User: How does a binder grip a patch of small hydrophobic side chains, glutamines and exposed loop backbone, where polar groups need partners once water is displaced? The target is a serine hydrolase domain-containing protein from Flavobacteriales, and the binder is a nanobody, numbered sequentially along its chain.

Target: MANEATQQKLNTQTVFELASVSKQFTAMGIVLLAKQGKLNYDDKMSKYIPELSFYGDITIRHLLHHTAGLPDYMALFEQHWDKTKFAVNQDIVNLMATHQPAVLFQPNEKYEYSNTGYALLGLIIEKASKNPFLPI

Starting nanobody: QVQLQESGGGLVQAGGSLRLSCAASGSSISDYATGWYRQAPGKEREFVAAIQINGNINYADSVKGRFTISRDNAKNTVYLQMNSLKPEDTAVYYCAVADRRTGLYTYWGQGTQVTVSS

Modelled complex:
């Protein structure tokens, strides 16, 4: 198991698997920010992450409900990420903007549990909580 | 299994136009997002344009306004109309379809050479 190629794959999976454990806290953070008026559930993802505006009319509500249809960021990192580095959520955005992987389905067309969607919600929380005057 | 064959490449003078075709077989092209990528000598393969399953279209900034992607479901073919060509557009052009499970472009054609002379 423990050769350098196997070790690199395990590091990538470990970083991203922790995101699935935190989804309950991510959803709670969005709810709190919405109650404070710092974001709306129907805001477009691109309001907070303009680099991904090419994905169209995906909303915070779509991300929360696993109905956005966003591509699998784990597969994207497996193919394109420098395996000597640890990744952060902004790196997901950077690789998606660079390689522009395809959506899996249209928003609200299907339900599919999405690590990508919740990683992006984590980034939206950071942006909205640091900038209380973000325009709606 | 989907199979892709590019055609329409060639030599063209700067300012000229070419139309690339990507003919699909083995599956309906309408079931996939389809993209065009290109690779110049000594460079990594780069995104050019894509058309999503729902018809939404994306372009790289370097080609926006000059290139047009389109899809003809009846002919099972995706096209790239390339206008106002520049020497910097010289590359092997590949079409690809995205894996529906991951969104990554993993099924590639063999490529067609486009050479733009000054």
């Amino acid at each position: 198991m423990a050769n350098e190629a196997t070790q690199q794959k395990l590091n990538t999976q470990t970083v991203f698997e922790l995101a699935s454990v935190s989804k309950q806290f991510t959803a709670m953070g969005i709810v709190l920010l919405a109650k404070q008026g710092k974001l709306n559930y129907d805001d477009k993802m691109s309001k907070y992450i303009p680099e991904l505006s090419f994905y169209g009319d995906i909303t915070i509500r779509h991300l929360l409900h696993h109905t956005a249809g966003l591509p699998d960021y784990m597969a994207l990192f497996e193919q394109h990420w420098d395996k000597t580095k640890f990744a952060v959520n902004q790196d997901i955005v950077n690789l998606m903007a660079t390689h522009q992987p395809a959506v899996l389905f249209q928003p609200n067309e299907k339900y599919e549990y999405s690590n990508t969607g919740y990683a992006l919600l984590g980034l939206i929380i950071e942006k909205a909580s640091k900038n209380p005057f973000l325009p709606i | 299994q989907v199979q892709l064959q590019e055609s329409g490449g060639g030599l063209v003078q700067a300012g000229g136009s070419l139309r690339l075709s990507c003919a699909a077989s083995g599956s309906s092209i309408s079931d996939y997002a389809t993209g065009w990528y290109r690779q110049a000598p000594g460079k990594e393969r780069e995104f050019v344009a894509a058309i999503q399953i729902n018809g939404n279209i994306n372009y790289a900034d370097s080609v926006k306004g000059r290139f047009t992607i389109s899809r003809d479901n009846a002919k099972n073919t995706v096209y790239l109309q390339m206008n106002s060509l520049k020497p910097e557009d010289t590359a092997v052009y590949y079409c690809a379809v995205a894996d529906r499970r991951t969104g990554l472009y993993t099924y590639w054609g063999q490529g067609t050479q486009v050479t733009v002379s000054s």

Reply: The starting design combines packing with hydrogen bonds to the target's backbone, using CDR2, CDR3 and the framework. All structures and shifts in binding here are computed, not measured. Each trial is compared with the template, the best design so far.

User: What does G103Q do in CDR3?

Reply: Binder G103 makes a backbone-to-backbone hydrogen bond with target A102. With glutamine, computed binding goes down sharply. No reliable pose emerges, perhaps because such closely paired backbones leave no room for a side chain.

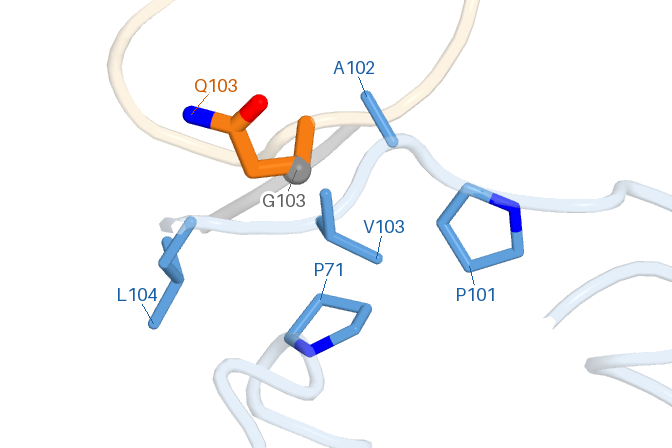
G103Q near target P71, A102 and L104, with the old side chain gray, the new one orange and target residues blue. Here and below, any dashes link polar atoms that lie close in one sampled model; the description keeps to bonds found in a majority of the models.

User: And T102K, next door?

Reply: Binder T102 pairs its backbone with target D72 and rests against A75. The variant ranks far lower and has no dependable pose. Lysine could in principle attract D72, but may be too long for this spot.

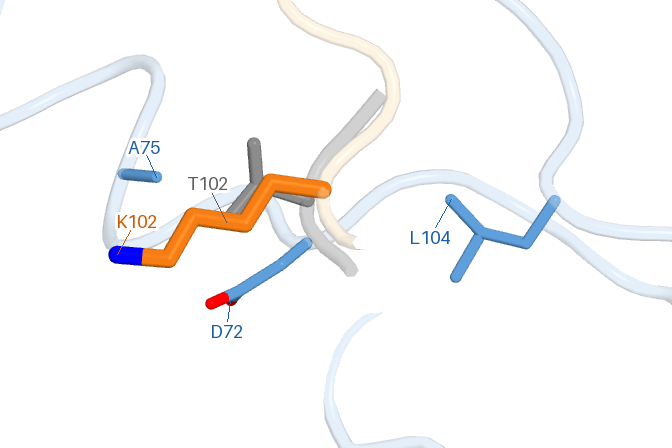
T102K beside target D72, A75 and L104.

User: What if R100Y accompanies T102K?

Reply: Binder R100, also in CDR3, grazes target L104, while T102 meets D72 and A75. The pair is predicted to bind far worse. Its placement is uncertain, and tyrosine evidently fails to rescue the lysine variant.

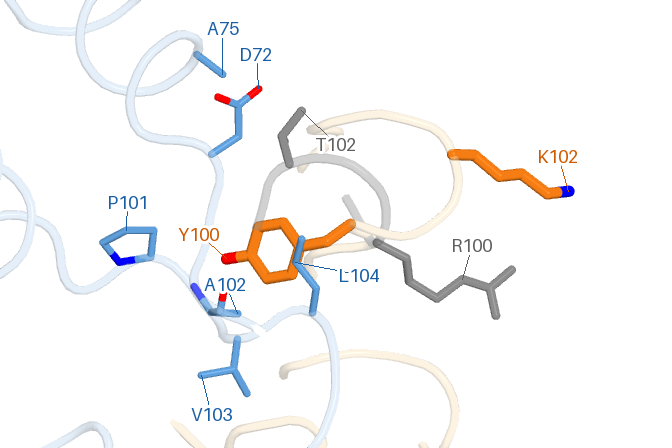
R100Y and T102K laid onto the template's pose, near target D72, A75 and L104.

User: How about Q52E with T106S?

Reply: Q52 in CDR2 hydrogen-bonds to the backbone of target V103, while T106 in CDR3 has no lasting contact. The modelled interaction gets weaker, with no clear pose. Charged glutamate cannot donate a hydrogen bond as glutamine can, though this trial cannot separate the mutations.

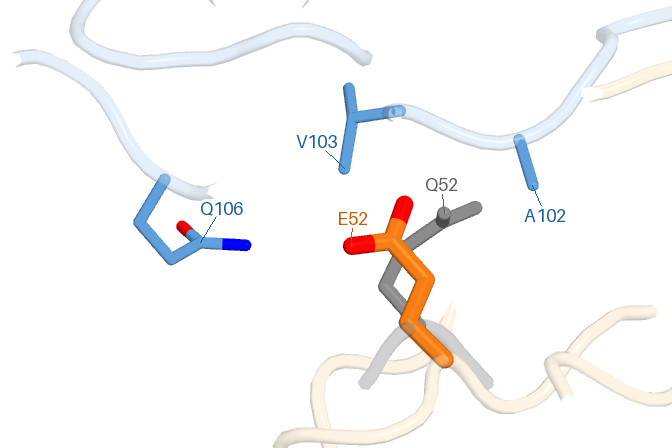
Q52E near target A102, V103 and Q106.

User: What comes of G103H with Y105F?

Reply: Binder G103 bonds to target A102, and binder Y105 lies against P101. Computed binding drops steeply, leaving the new contacts uncertain. Crowding by histidine would fit the glutamine result, but losing the tyrosine hydroxyl may also matter.

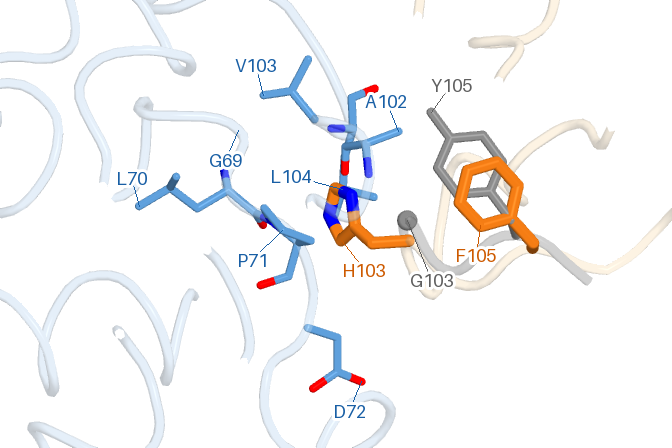
G103H and Y105F laid onto the template's pose, near target P71, D72 and A102.

User: And R101Q with L104F?

Reply: In CDR3, R101 brushes target L104, while the binder's own L104 nestles against A75, L76 and Q79 on a target helix. This combination ranks far lower. It cannot be placed reliably; the ring may crowd the helix, although either mutation could be responsible.

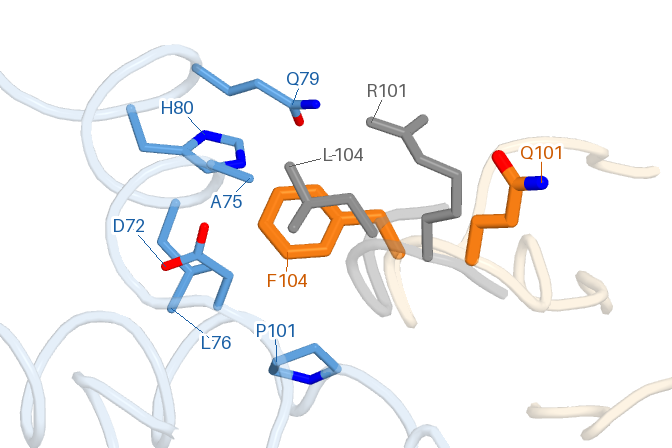
L104F and R101Q with target A75, L76 and Q79.

User: What does T106S do alone?

Reply: Binder T106 has no stable partner on the target, and computed binding is essentially unchanged. Serine finds none either, so the template stays. This points to Q52E as the likelier cause of the earlier pair's loss.

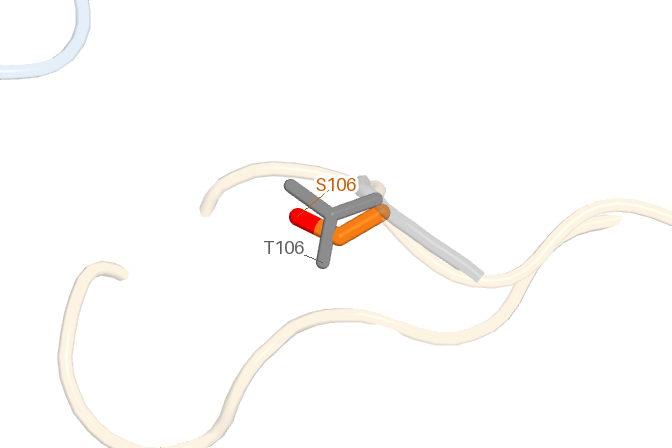
T106S, with no target residue near enough to draw.

User: What about G103S?

Reply: This replaces the glycine paired with target A102, and is predicted to impair binding severely. No convincing pose remains, suggesting that even a small side chain is excessive, or that the loop needs backbone angles that favor glycine.

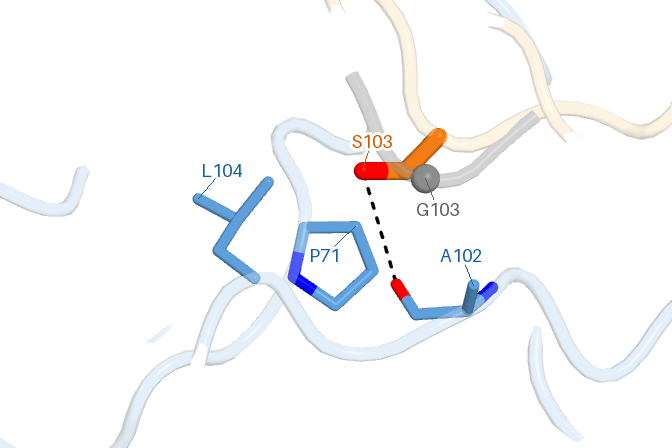
G103S near target P71, A102 and L104.

User: And R101W?

Reply: Binder R101 only skims target L104. The tryptophan variant is predicted to bind worse. It skims the same residue, so the contacts do not explain the loss.

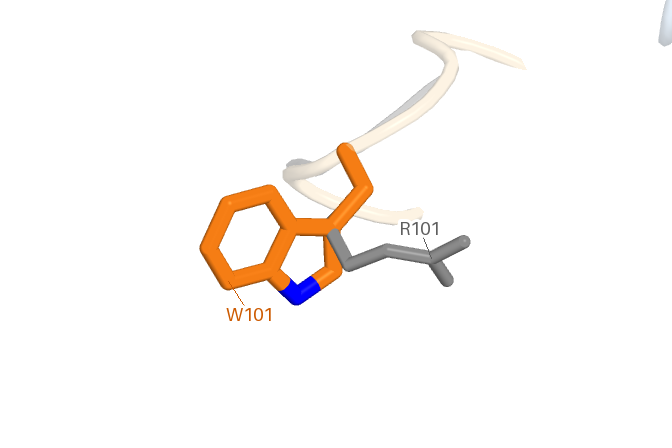
R101W, with no target residue close enough to show.

User: How does D99I fare?

Reply: D99 in CDR3 makes no persistent target contact. The modelled interaction gets much weaker, and the pose is unresolved. Contacts offer no explanation, though aspartate might help shape the loop.

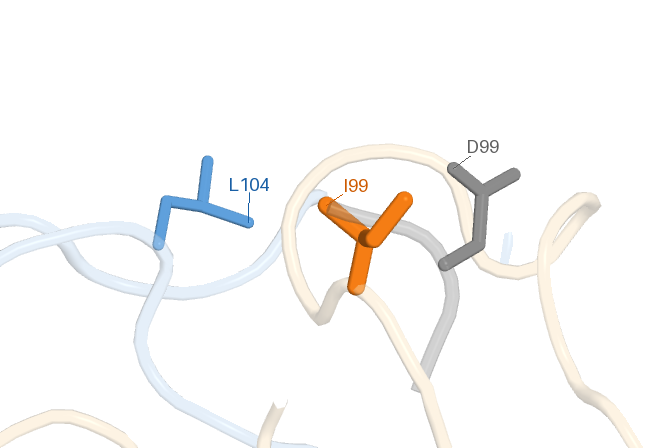
D99I laid onto the template's pose, near target L104.

User: What happens with Q52Y and L104Y?

Reply: Binder Q52 bonds to the backbone of target V103, and binder L104 meets A75, L76 and Q79. Computed binding falls a long way. There is no trustworthy pose, but either aromatic ring could be too bulky.

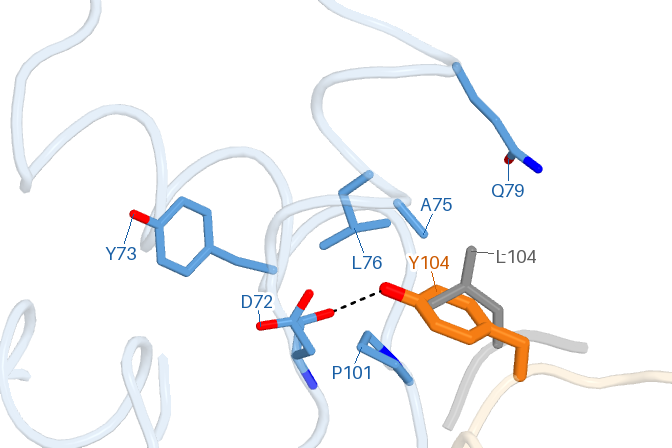
Binder L104Y beside target A75, L76 and Q79.

User: And Q52E with L104V?

Reply: The same contacts are at stake, with target V103 and the helix. This pair ranks higher and becomes the template. Binder E52 rests against V103 without the hydrogen bond, while V104 still touches A75, L76 and Q79. Since Q52E looked unfavorable earlier, a better fit by compact valine is plausible, but neither mutation is tested alone.

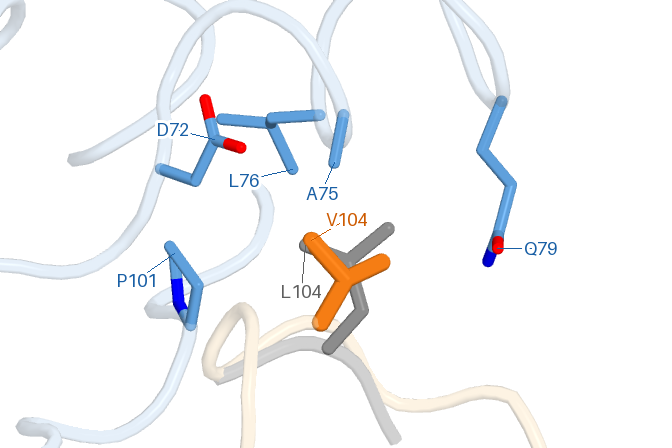
Binder L104V beside target A75, L76 and Q79.

User: From that template, what do D31N and T102A do?

Reply: D31 in CDR1 has no regular contact, whereas binder T102 bonds to target D72 through the backbone and leans on D72 and A75. The variant is predicted to bind much worse, with no settled pose. Lost threonine packing is a likely cause, though D31N may contribute.

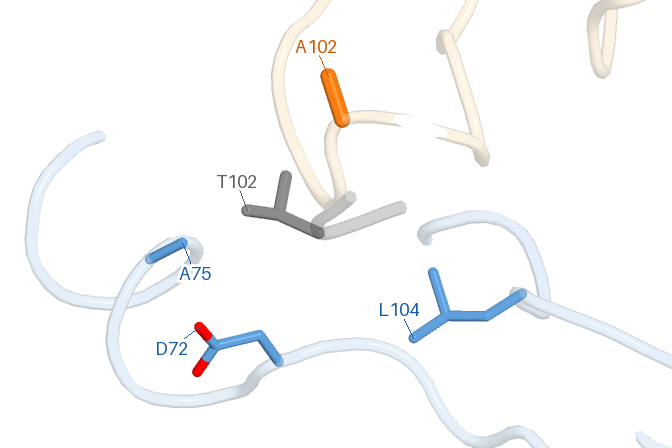
T102A laid onto the template's pose, near target D72 and A75.

User: What about N58I in CDR2?

Reply: Binder N58 lightly touches target F54 and Q100. Isoleucine ranks far lower. Its contacts are uncertain, but a branched, nonpolar side chain may sit poorly beside the polar groups of Q100.

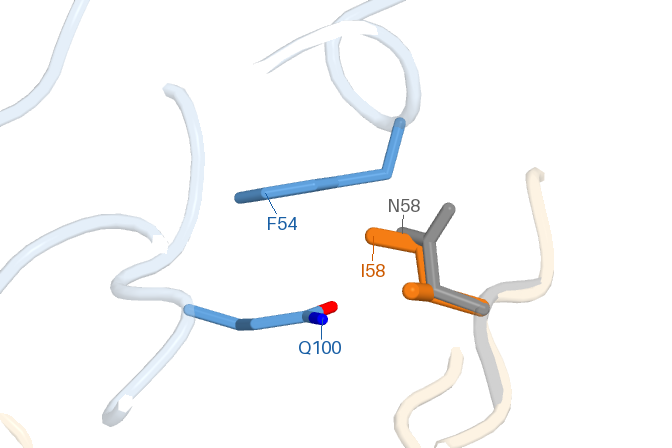
N58I laid onto the template's pose, near target F54 and Q100.

User: And G103M?

Reply: Binder G103 still pairs with the backbone of target A102. Methionine sends computed binding far down and yields no credible pose. Even a flexible side chain seems unable to stand in for glycine.

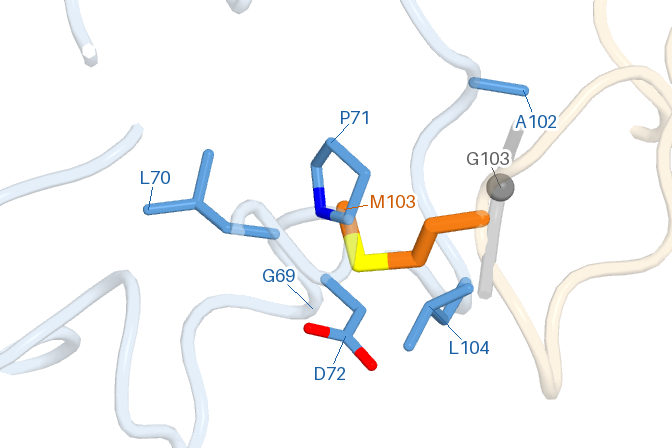
G103M laid onto the template's pose, near target P71, D72 and A102.

User: What does A98G do?

Reply: A98 in CDR3 makes glancing contact with target A102. The mutation is predicted to impair binding greatly, and the pose becomes uncertain. So faint a contact hardly explains this; glycine may loosen the base of the loop.

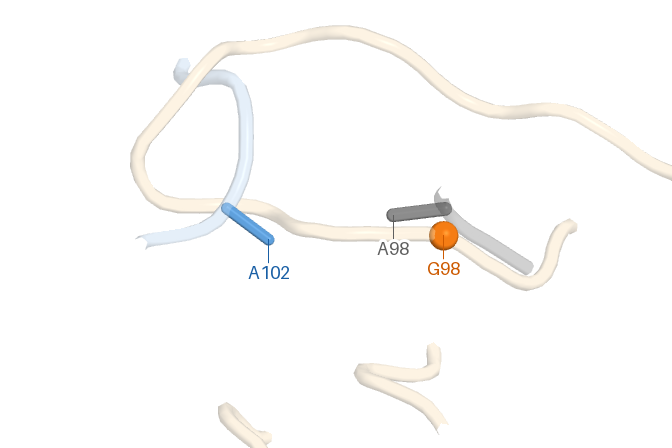
A98G laid onto the template's pose, near target A102.

User: How about N54S?

Reply: N54 in CDR2 lies against target Q106 and hydrogen-bonds to it. The modelled interaction gets stronger, so S54 joins E52 and V104 in the template. Serine keeps the packing but loses the bond. The contacts leave the gain unexplained, though a smaller polar residue may fit more easily.

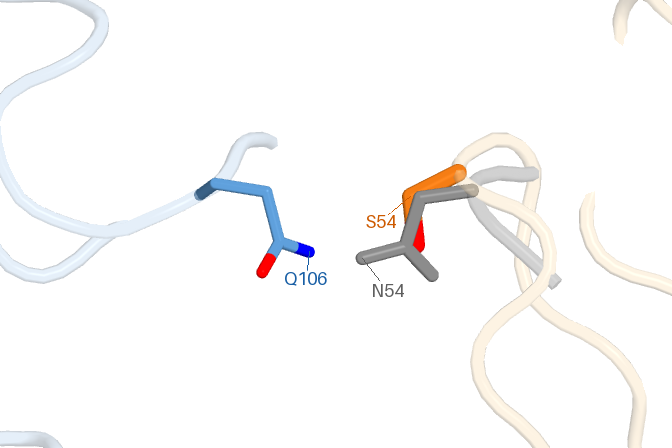
N54S beside target Q106.

User: And N58R?

Reply: Binder N58 just reaches target F54 and Q100. With arginine, computed binding goes up, and the mutation is kept. R58 lies against F54 and hydrogen-bonds to both the backbone and side chain of Q100, while binder E52 gains packing against target A102. Arginine probably suits this spot by combining reach with a polar tip, which isoleucine lacks.

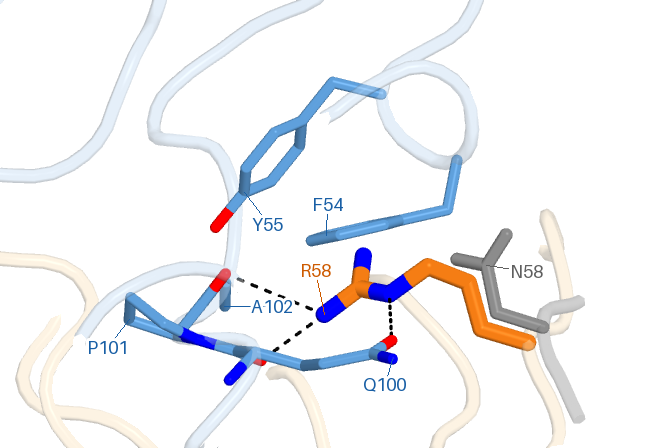
N58R among target F54, Y55, Q100 and A102.

User: Which design is best overall?

Reply: The one carrying Q52E, N54S, N58R and L104V. It ranks far higher than the start, and its interface is predicted with confidence.

Final nanobody: QVQLQESGGGLVQAGGSLRLSCAASGSSISDYATGWYRQAPGKEREFVAAIEISGNIRYADSVKGRFTISRDNAKNTVYLQMNSLKPEDTAVYYCAVADRRTGVYTYWGQGTQVTVSS

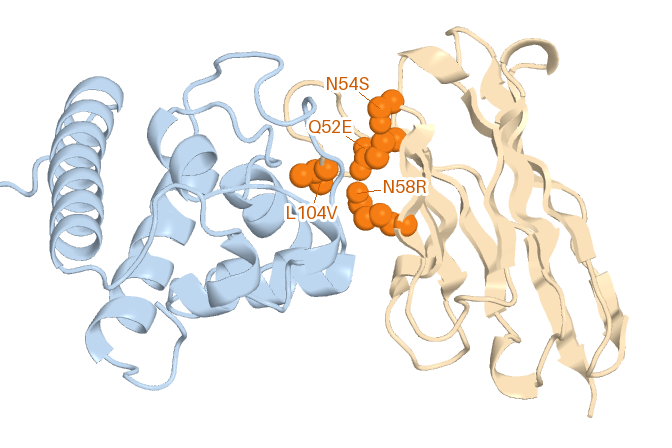
The final complex, with the target pale blue, the binder pale orange and side chains that differ from the start as orange spheres.

User: So what does this target want from a binder?

Reply: The predictions favor a CDR3 that pairs its backbone closely with the target's, through threonine at 102 against target D72 and glycine at 103 against target A102. Beside them, a compact aliphatic residue at binder 104 meets target A75 and L76, while binder Y105 covers P101 and A102 and bonds through its backbone to Q79.

In CDR2, they favor a small polar residue at 54 beside target Q106, to which binder N56 also bonds, and a long hydrogen-bond donor at 58 spanning target F54 and Q100. Glutamate at 52 is supported only alongside binder V104. Framework Y37 and F47 engage target H99 and Q100, but their alternatives are untested.

The predictions disfavor side chains at binder 103, lysine at 102, isoleucine at 58 and, less certainly, alanine at 102 and aromatic rings at 104. They also favor keeping binder A98, D99 and R101, where mutations lower computed binding despite little or no contact with the target.